# Side-chain replacements in a nanobody against a Lachnospiraceae short chain dehydrogenase

The target is a short chain dehydrogenase from Lachnospiraceae, and the sequence used here may be just one domain of it.

Target sequence: MLRKKICVVVGGAKGRGCSLVEEYAGRRYHIALMDNDKEHGKLLKDKVEKEYGSKMFFFHGDADSEEDLELFAGAVIGQYGKVDYLYYRTDIAGRAGEMENLLGNHLKNNGKAFI

Starting nanobody (VHH): EVQLVESGGGLVQAGGSLRLFCAASGFTVSDYLMAWLRQAPGKRREWVADINDDGNTYYADSVKDRFTISRDNAKNTVSLQMNSLKPEDTAIYFCARFDIFYSDSSDQQILNNVYWGQGTQVTVSS

Here is the predicted structure of the unmutated complex.
């Protein structure tokens, strides 16, 4: 059996991040989401798991916190071992792109900014 | 009460070795994603290594092939064997339990809670 693909989204509980999450959930990716909006993150997790049948890891954290980004990276690597795609939202969190460097060799494709 | 107590830090010459220990109480280490992180002077806390509930291990690029994370389920401890130490490894090392570990419970959303130890100082002299 092939290993499940992993998509990481920083800043995805609402708006375009939510759309990216749903797109990759529809493609049967496991989703890891970091966002500071606990309520919308929980709602999106429920939707991903119930409507798309995909697994989602939600990390409630601040994407402008260097420490939270480090914790999220360690947790994602520890759970999945690798990351196939990374999307990070730059209009609400200036540090979100640091996730690309934190994942390092565990990231299989270059990260992509979005707004 | 969840508690993590690190030990084994100290002063060592470059090229030397140290073994760190993390004694856990209030939970079983094999049920969780456990990690070591470190914080060098003037820098942010950096992820170093993970061991997950399946026993799989992962390492930051900077320590791969030099450090080994392991656990002893009978003693409920997590260890970090550090070999070929370099001055840039000088830091306070923290044991962590991630409360983000998936379970069958209805409350699977772990809210950024990470349980930390007090840390143990490792100093590598050149």
């Amino acid at each position: 059996m092939l290993r499940k693909k992993i998509c990481v989204v920083v800043g995805g509980a609402k708006g375009r991040g939510c759309s990216l999450v749903e797109e990759y959930a529809g493609r049967r990716y496991h989703i890891a989401l970091m966002d500071n909006d606990k309520e919308h993150g929980k709602l999106l997790k429920d939707k991903v798991e119930k409507e798309y049948g995909s697994k989602m890891f939600f990390f409630h954290g601040d994407a402008d916190s260097e420490e939270d980004l480090e914790l999220f990276a360690g947790a994602v690597i520890g759970q999945y071992g690798k990351v196939d795609y990374l999307y990070y939202r730059t209009d609400i969190a200036g540090r979100a792109g640091e996730m690309e460097n934190l994942l390092g060799n565990h990231l299989k494709n270059n990260g992509k900014a979005f707004i | 009460e969840v508690q993590l107590v690190e030990s084994g830090g100290g002063l060592v010459q470059a090229g030397g070795s140290l073994r760190l220990f993390c004694a856990a109480s209030g939970f079983t280490v094999s049920d969780y994603l456990m990690a070591w992180l470190r914080q060098a002077p003037g820098k942010r806390r950096e992820w170093v290594a993970d061991i997950n509930d399946d026993g799989n291990t992962y390492y930051a690029d900077s320590v791969k092939d030099r450090f080994t994370i392991s656990r002893d389920n009978a003693k409920n401890t997590v260890s970090l064997q550090m070999n070929s130490l370099k001055p840039e490894d000088t830091a306070i090392y923290f044991c962590a339990r991630f409360d983000i570990f998936y379970s069958d419970s209805s409350d699977q959303q772990i809210l950024n809670n990470v349980y930390w130890g007090q840390g143990t100082q490792v100093t590598v002299s050149s």

The site centers on a target helix that runs from acidic E66, E67 and E70 through a nonpolar stretch of L71, G74, A75, I77 and G78. Beside it lies a strand bearing F57, F58, F59 and H60. Numbering is sequential along each chain and follows no antibody scheme.

All structures and changes in binding described here come from computation, not measurement. Each variant is built on, and compared with, the best design so far, called the parent.

## L33V

Replacing L33 in CDR1 with valine is predicted to be deleterious. The leucine rests against target A75 and G78, whereas the variant cannot be placed reliably on the target. Valine may be too short to reach this part of the helix. The parent is kept.

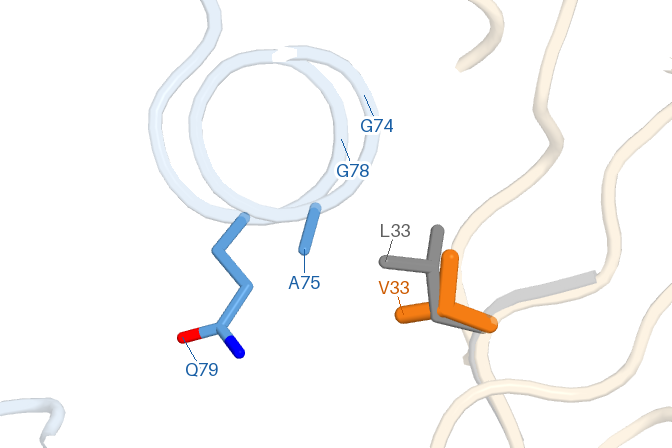
L33V laid onto the parent's pose near target G74, A75, G78 and Q79, with the old side chain gray, the new one orange and target residues blue. Each close-up shows one of several predicted models, with close polar atoms joined by dashes; the text counts only contacts that most of the models share.

## L111D

The CDR3 replacement L111D is expected to reduce affinity. L111 has no consistent contact with the target, and the variant's binding mode is uncertain, so contacts do not explain the result. Leucine stays.

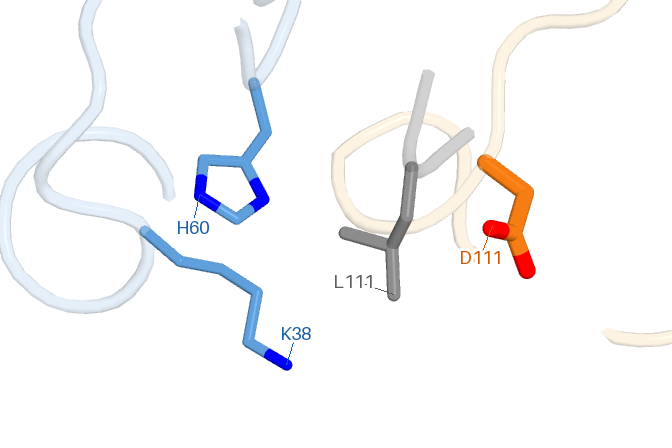
L111D with target K38 and H60.

## I100R

For I100R, also in CDR3, the predicted effect is negative. The isoleucine only grazes target Q79, and no dependable arrangement emerges with arginine. A long, charged side chain may be hard to accommodate here. The replacement is dropped.

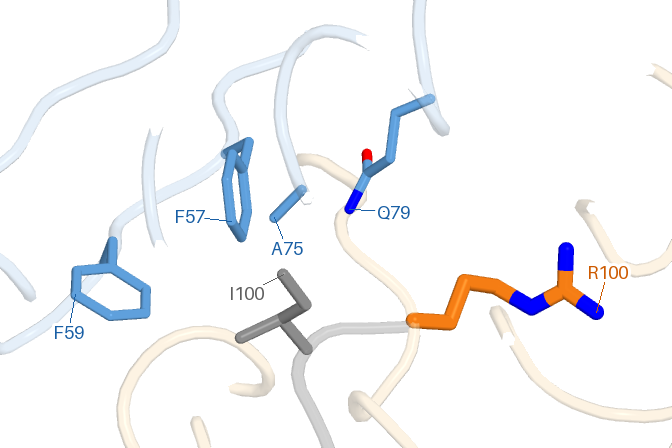
I100R laid onto the parent's pose, with target F57, F59, A75 and Q79.

## D50I and Y102T

Together, D50I in CDR2 and Y102T in CDR3 are expected to enhance affinity greatly. D50 lies against target G78 and hydrogen-bonds to its backbone, while I50 sits on G74. Position 102 makes no lasting contact in either form. Binder W47 gains packing against target E70, and binder L33 loses it with A75.

Glycines leave a flat patch on a helix, and covering it with a nonpolar side chain plausibly costs less than burying a carboxylate. Neither replacement is tested alone, however, so the credit belongs to the pair. This variant becomes the parent.

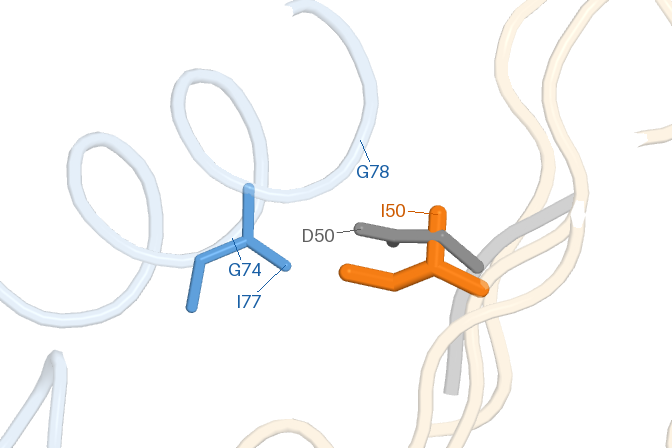
D50I with target G74, I77 and G78.

## N52D

N52D in CDR2 is predicted to destabilize the complex severely. N52 hydrogen-bonds to the backbone of target G78, and the variant has no well-defined placement. Aspartate is similar in shape but charged, and it lacks the amide donor that this bond probably needs. Asparagine is retained.

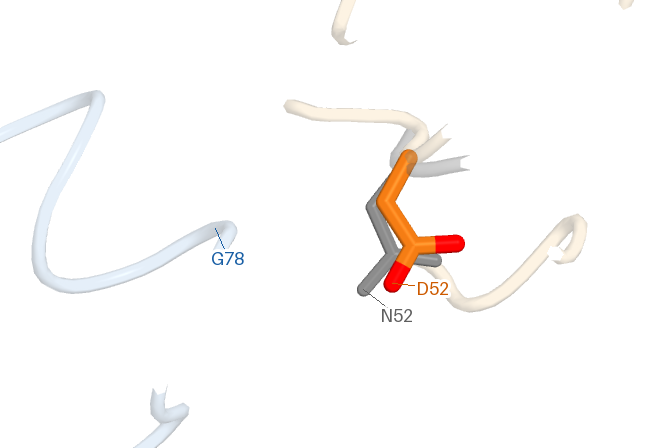
N52D with target G78.

## L111S

The L111S variant is expected to be a stronger binder. Both leucine and serine merely brush target H60, but the nanobody shifts. Binder L33, R45 and E46 gain packing against target Q79, E67 and E70, respectively. Binder W47 leaves target I77 and H106, and binder D61 loses a hydrogen bond to target N105.

The benefit therefore seems indirect, perhaps because a small, neutral residue lets CDR3 settle differently. S111 joins I50 and T102 in the new parent.

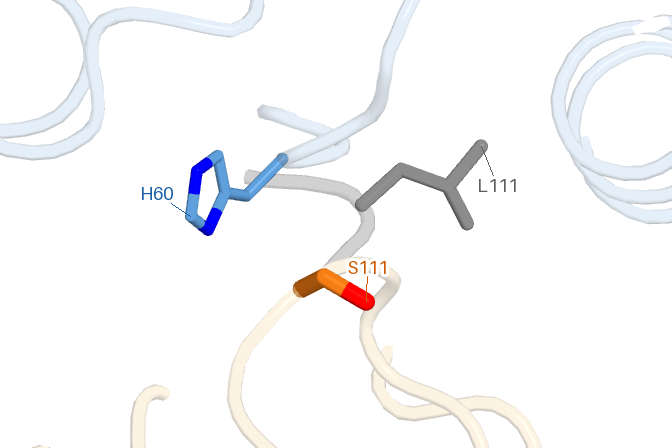
L111S with target H60, the parent laid onto the variant's pose.

## F98I

F98I in CDR3 is expected to reduce affinity sharply. The phenyl ring presses on target L71 and A75, whereas isoleucine scarcely reaches them or F59. The nanobody moves and gives up the packing just gained by L33, R45 and E46. Binder F101 finds new contacts at target K45 and F58, but these apparently cannot make up for the ring. The parent stands.

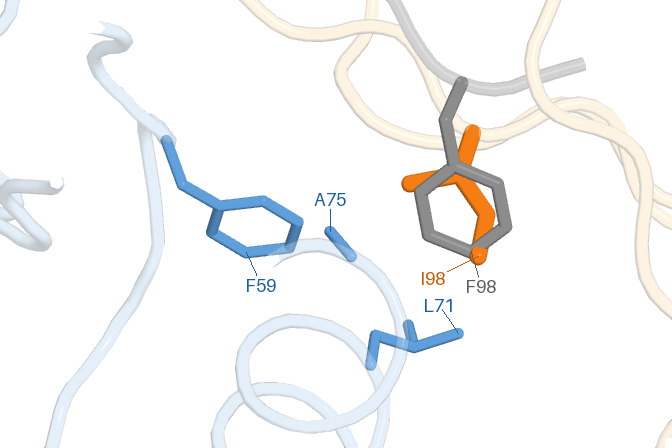
F98I with target F59, L71 and A75.

## N52Q

The predicted effect of N52Q is strongly negative. Glutamine keeps the hydrogen bond to the target G78 backbone and adds one to that of Q79. Yet binder L33 loses its packing on Q79, and binder I100 comes away from A75 and Q79. The extra methylene may push these neighbors off the helix, at a cost that outweighs the added bond. N52 remains.

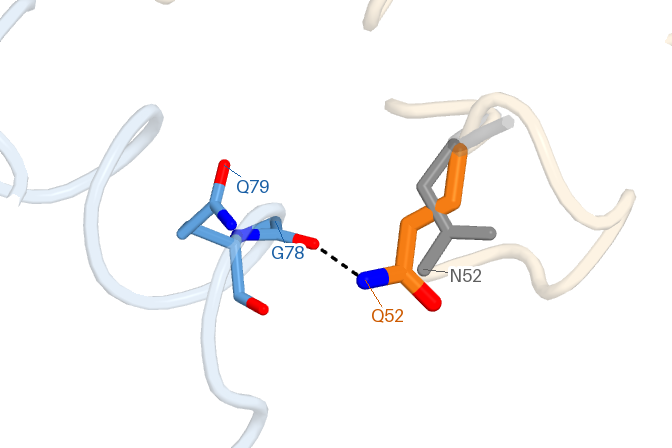
N52Q with target G78 and Q79.

## I100Y and I110L

The variant carrying I100Y and I110L in CDR3 is expected to be a weaker binder. In this parent, I100 nestles among target F57, A75 and Q79. Tyrosine adds a hydrogen bond to Q79 but loses A75, while position 110 goes from no steady contact to skimming target H60. Binder R45, E46 and F101 also lose some packing. A poorer fit at position 100 is plausible but not isolated, and neither replacement is kept.

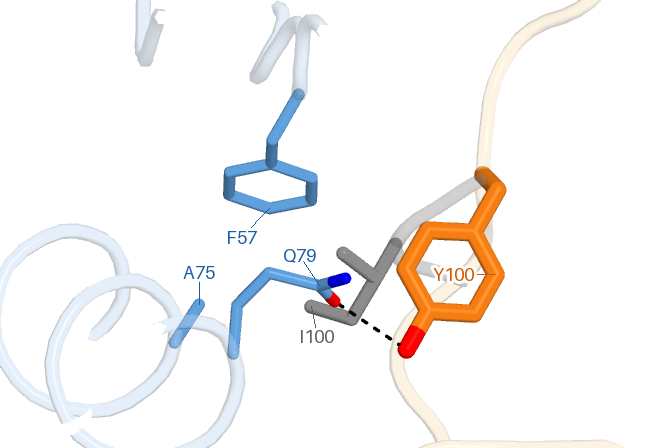
I100Y with target F57, A75 and Q79.

## F98T and S105I

Combining F98T with S105I in CDR3 is predicted to be highly deleterious. The parent's F98 covers target L71 and A75, while its S105 hardly meets K42. The variant yields no trustworthy model of the complex. Loss of the ring is the likely cause, given F98I, though S105I may contribute. Both are discarded.

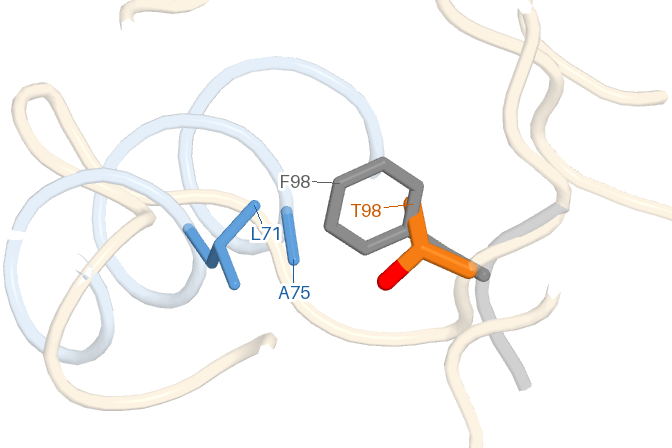
F98T laid onto the parent's pose, with target L71 and A75.

## N52S and F101E

N52S with the CDR3 replacement F101E is predicted to destabilize the complex. Serine loses the hydrogen bond to target G78. F101 spreads over target K55, M56, F57 and Q79, whereas glutamate makes only glancing contact with K45. Binder N113 also loses its bond to the backbone of target F58. Either replacement could be responsible, and the parent is unchanged.

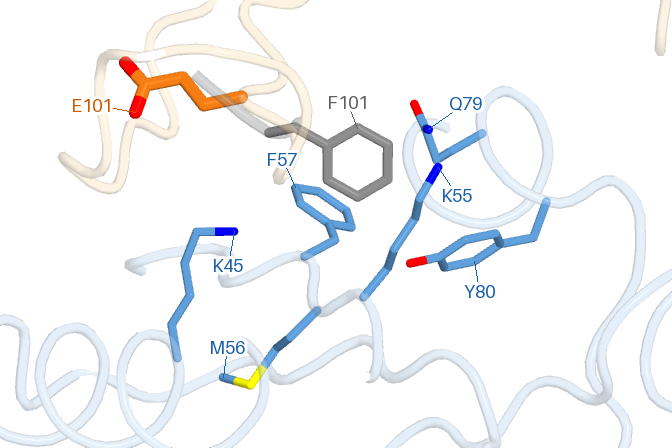
F101E with target K45, K55, M56, F57, Q79 and Y80.

## N52F and I100K

With N52F and I100K, the nanobody is expected to be a much weaker binder. Its position on the target is unresolved, so only the parent's contacts offer clues. A phenyl ring cannot hydrogen-bond to target G78, and lysine would bring a charge to where isoleucine meets F57, A75 and Q79. The pair is set aside.

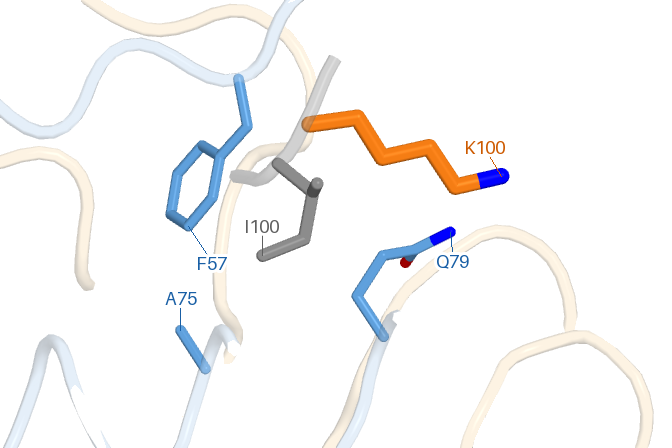
I100K laid onto the parent's pose, with target F57, A75 and Q79.

## L33P and F101E

Pairing L33P with F101E has a large negative predicted effect. Of the leucine's target partners, A75, G78 and Q79, proline keeps only G78, and E101 makes no stable contact. Binder N52 loses its bond to G78, and binder F98 slips from L71 toward G74. Proline may distort CDR1, adding to the loss of the ring at position 101. Neither is carried forward.

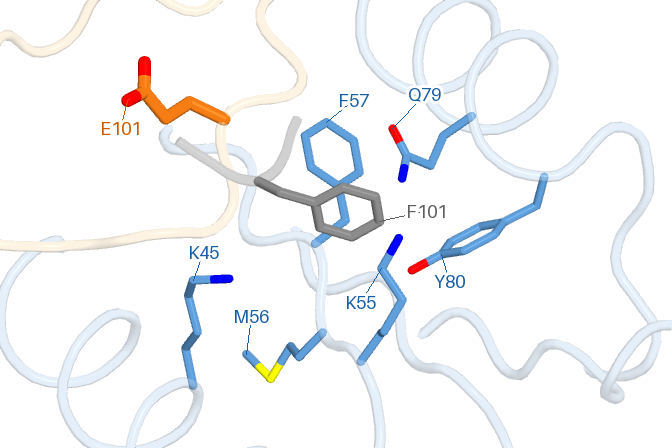
F101E in this variant, with target K45, K55, M56, F57, Q79 and Y80.

## Y58E and N112W

Y58E in CDR2 plus N112W in CDR3 is expected to reduce affinity. Binder Y58 lies across target I77, G78 and G81, while glutamate keeps only I77 and hydrogen-bonds to H106. Tryptophan extends the contact at position 112 from target F59 to include H60, but binder N113 loses its bond to the target F58 backbone. The new contacts seem a poor trade for the old, and the parent is retained.

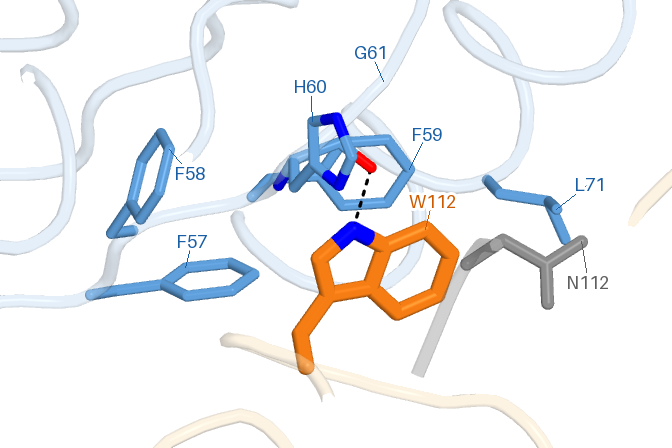
N112W with target F57, F58, F59, H60, G61 and L71, the parent laid onto the variant's pose.

## N52K and F101L

N52K and F101L together are predicted to destabilize the complex markedly. Lysine bonds to the backbone of target Q79 instead of G78, and leucine trades the four partners of F101 for target F58 alone. Binder L33 and I100 lose some packing, as with N52Q, which again suggests that extra length at position 52 disturbs its neighbors. The two effects cannot be separated, and both replacements are dropped.

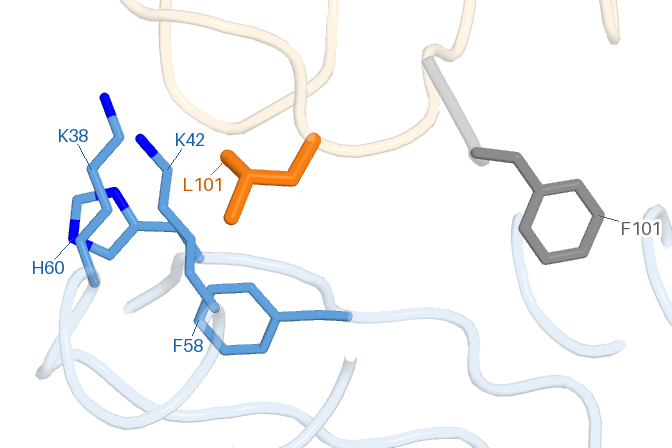
F101L with target K38, K42, F58 and H60, the parent laid onto the variant's pose.

## N52D and S111R

The combination of N52D and S111R is predicted to be strongly deleterious. In the parent, N52 bonds to target G78 and S111 lightly touches H60, but the variant finds no convincing placement. N52D alone carried a large predicted penalty in an earlier parent, so little can be concluded about arginine. The parent stays.

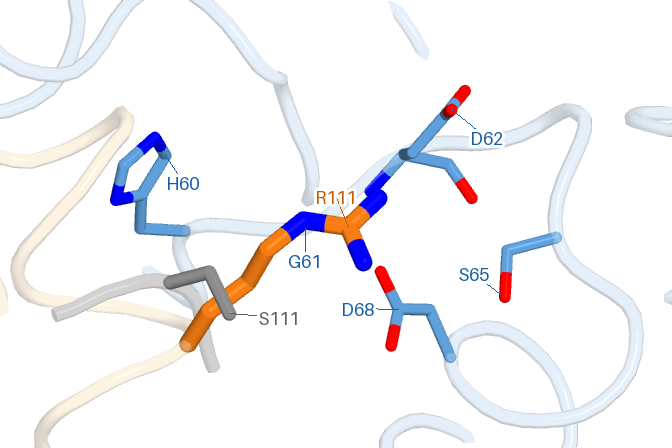
S111R laid onto the parent's pose, with target H60, G61, D62, S65 and D68.

## The resulting design: D50I, Y102T and L111S

The best design overall carries these three replacements and is expected to be a much stronger binder than the start. Its interface is modelled with moderate confidence.

Final sequence: EVQLVESGGGLVQAGGSLRLFCAASGFTVSDYLMAWLRQAPGKRREWVAIINDDGNTYYADSVKDRFTISRDNAKNTVSLQMNSLKPEDTAIYFCARFDIFTSDSSDQQISNNVYWGQGTQVTVSS

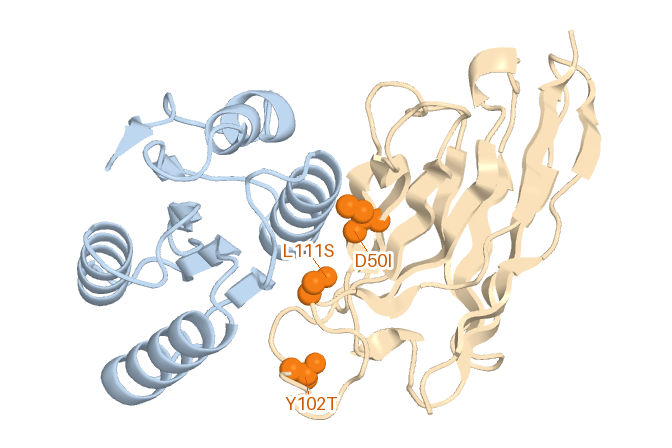
The whole final complex, with the target pale blue, the binder pale orange and side chains that differ from the start as orange spheres.

## What this target wants from a binder

The predictions favor nonpolar cover along the target helix: binder F98 on L71 and A75, I50 on G74 and G78, L33 on A75, G78 and Q79, and Y58 around I77. Binder I100 and F101 extend that cover to target F57. The case for an aromatic ring is clearest at position 98, since Y58, F101 and I50 are tested only in paired replacements.

Among polar contacts, the predictions favor asparagine at binder position 52, a short, neutral amide that reaches the G78 backbone. Binder N112 and N113 engage the strand. In the framework, R44 and R45 form salt bridges with target E70 and E67, and W47 and W116 lie on the helix, although none of these four is varied. At peripheral position 111, serine is preferred to leucine, and aspartate is disfavored.

The predictions argue against shrinking L33 or F98, putting charge on the nonpolar contacts, lengthening or charging position 52, and gaining a hydrogen bond at the expense of existing packing.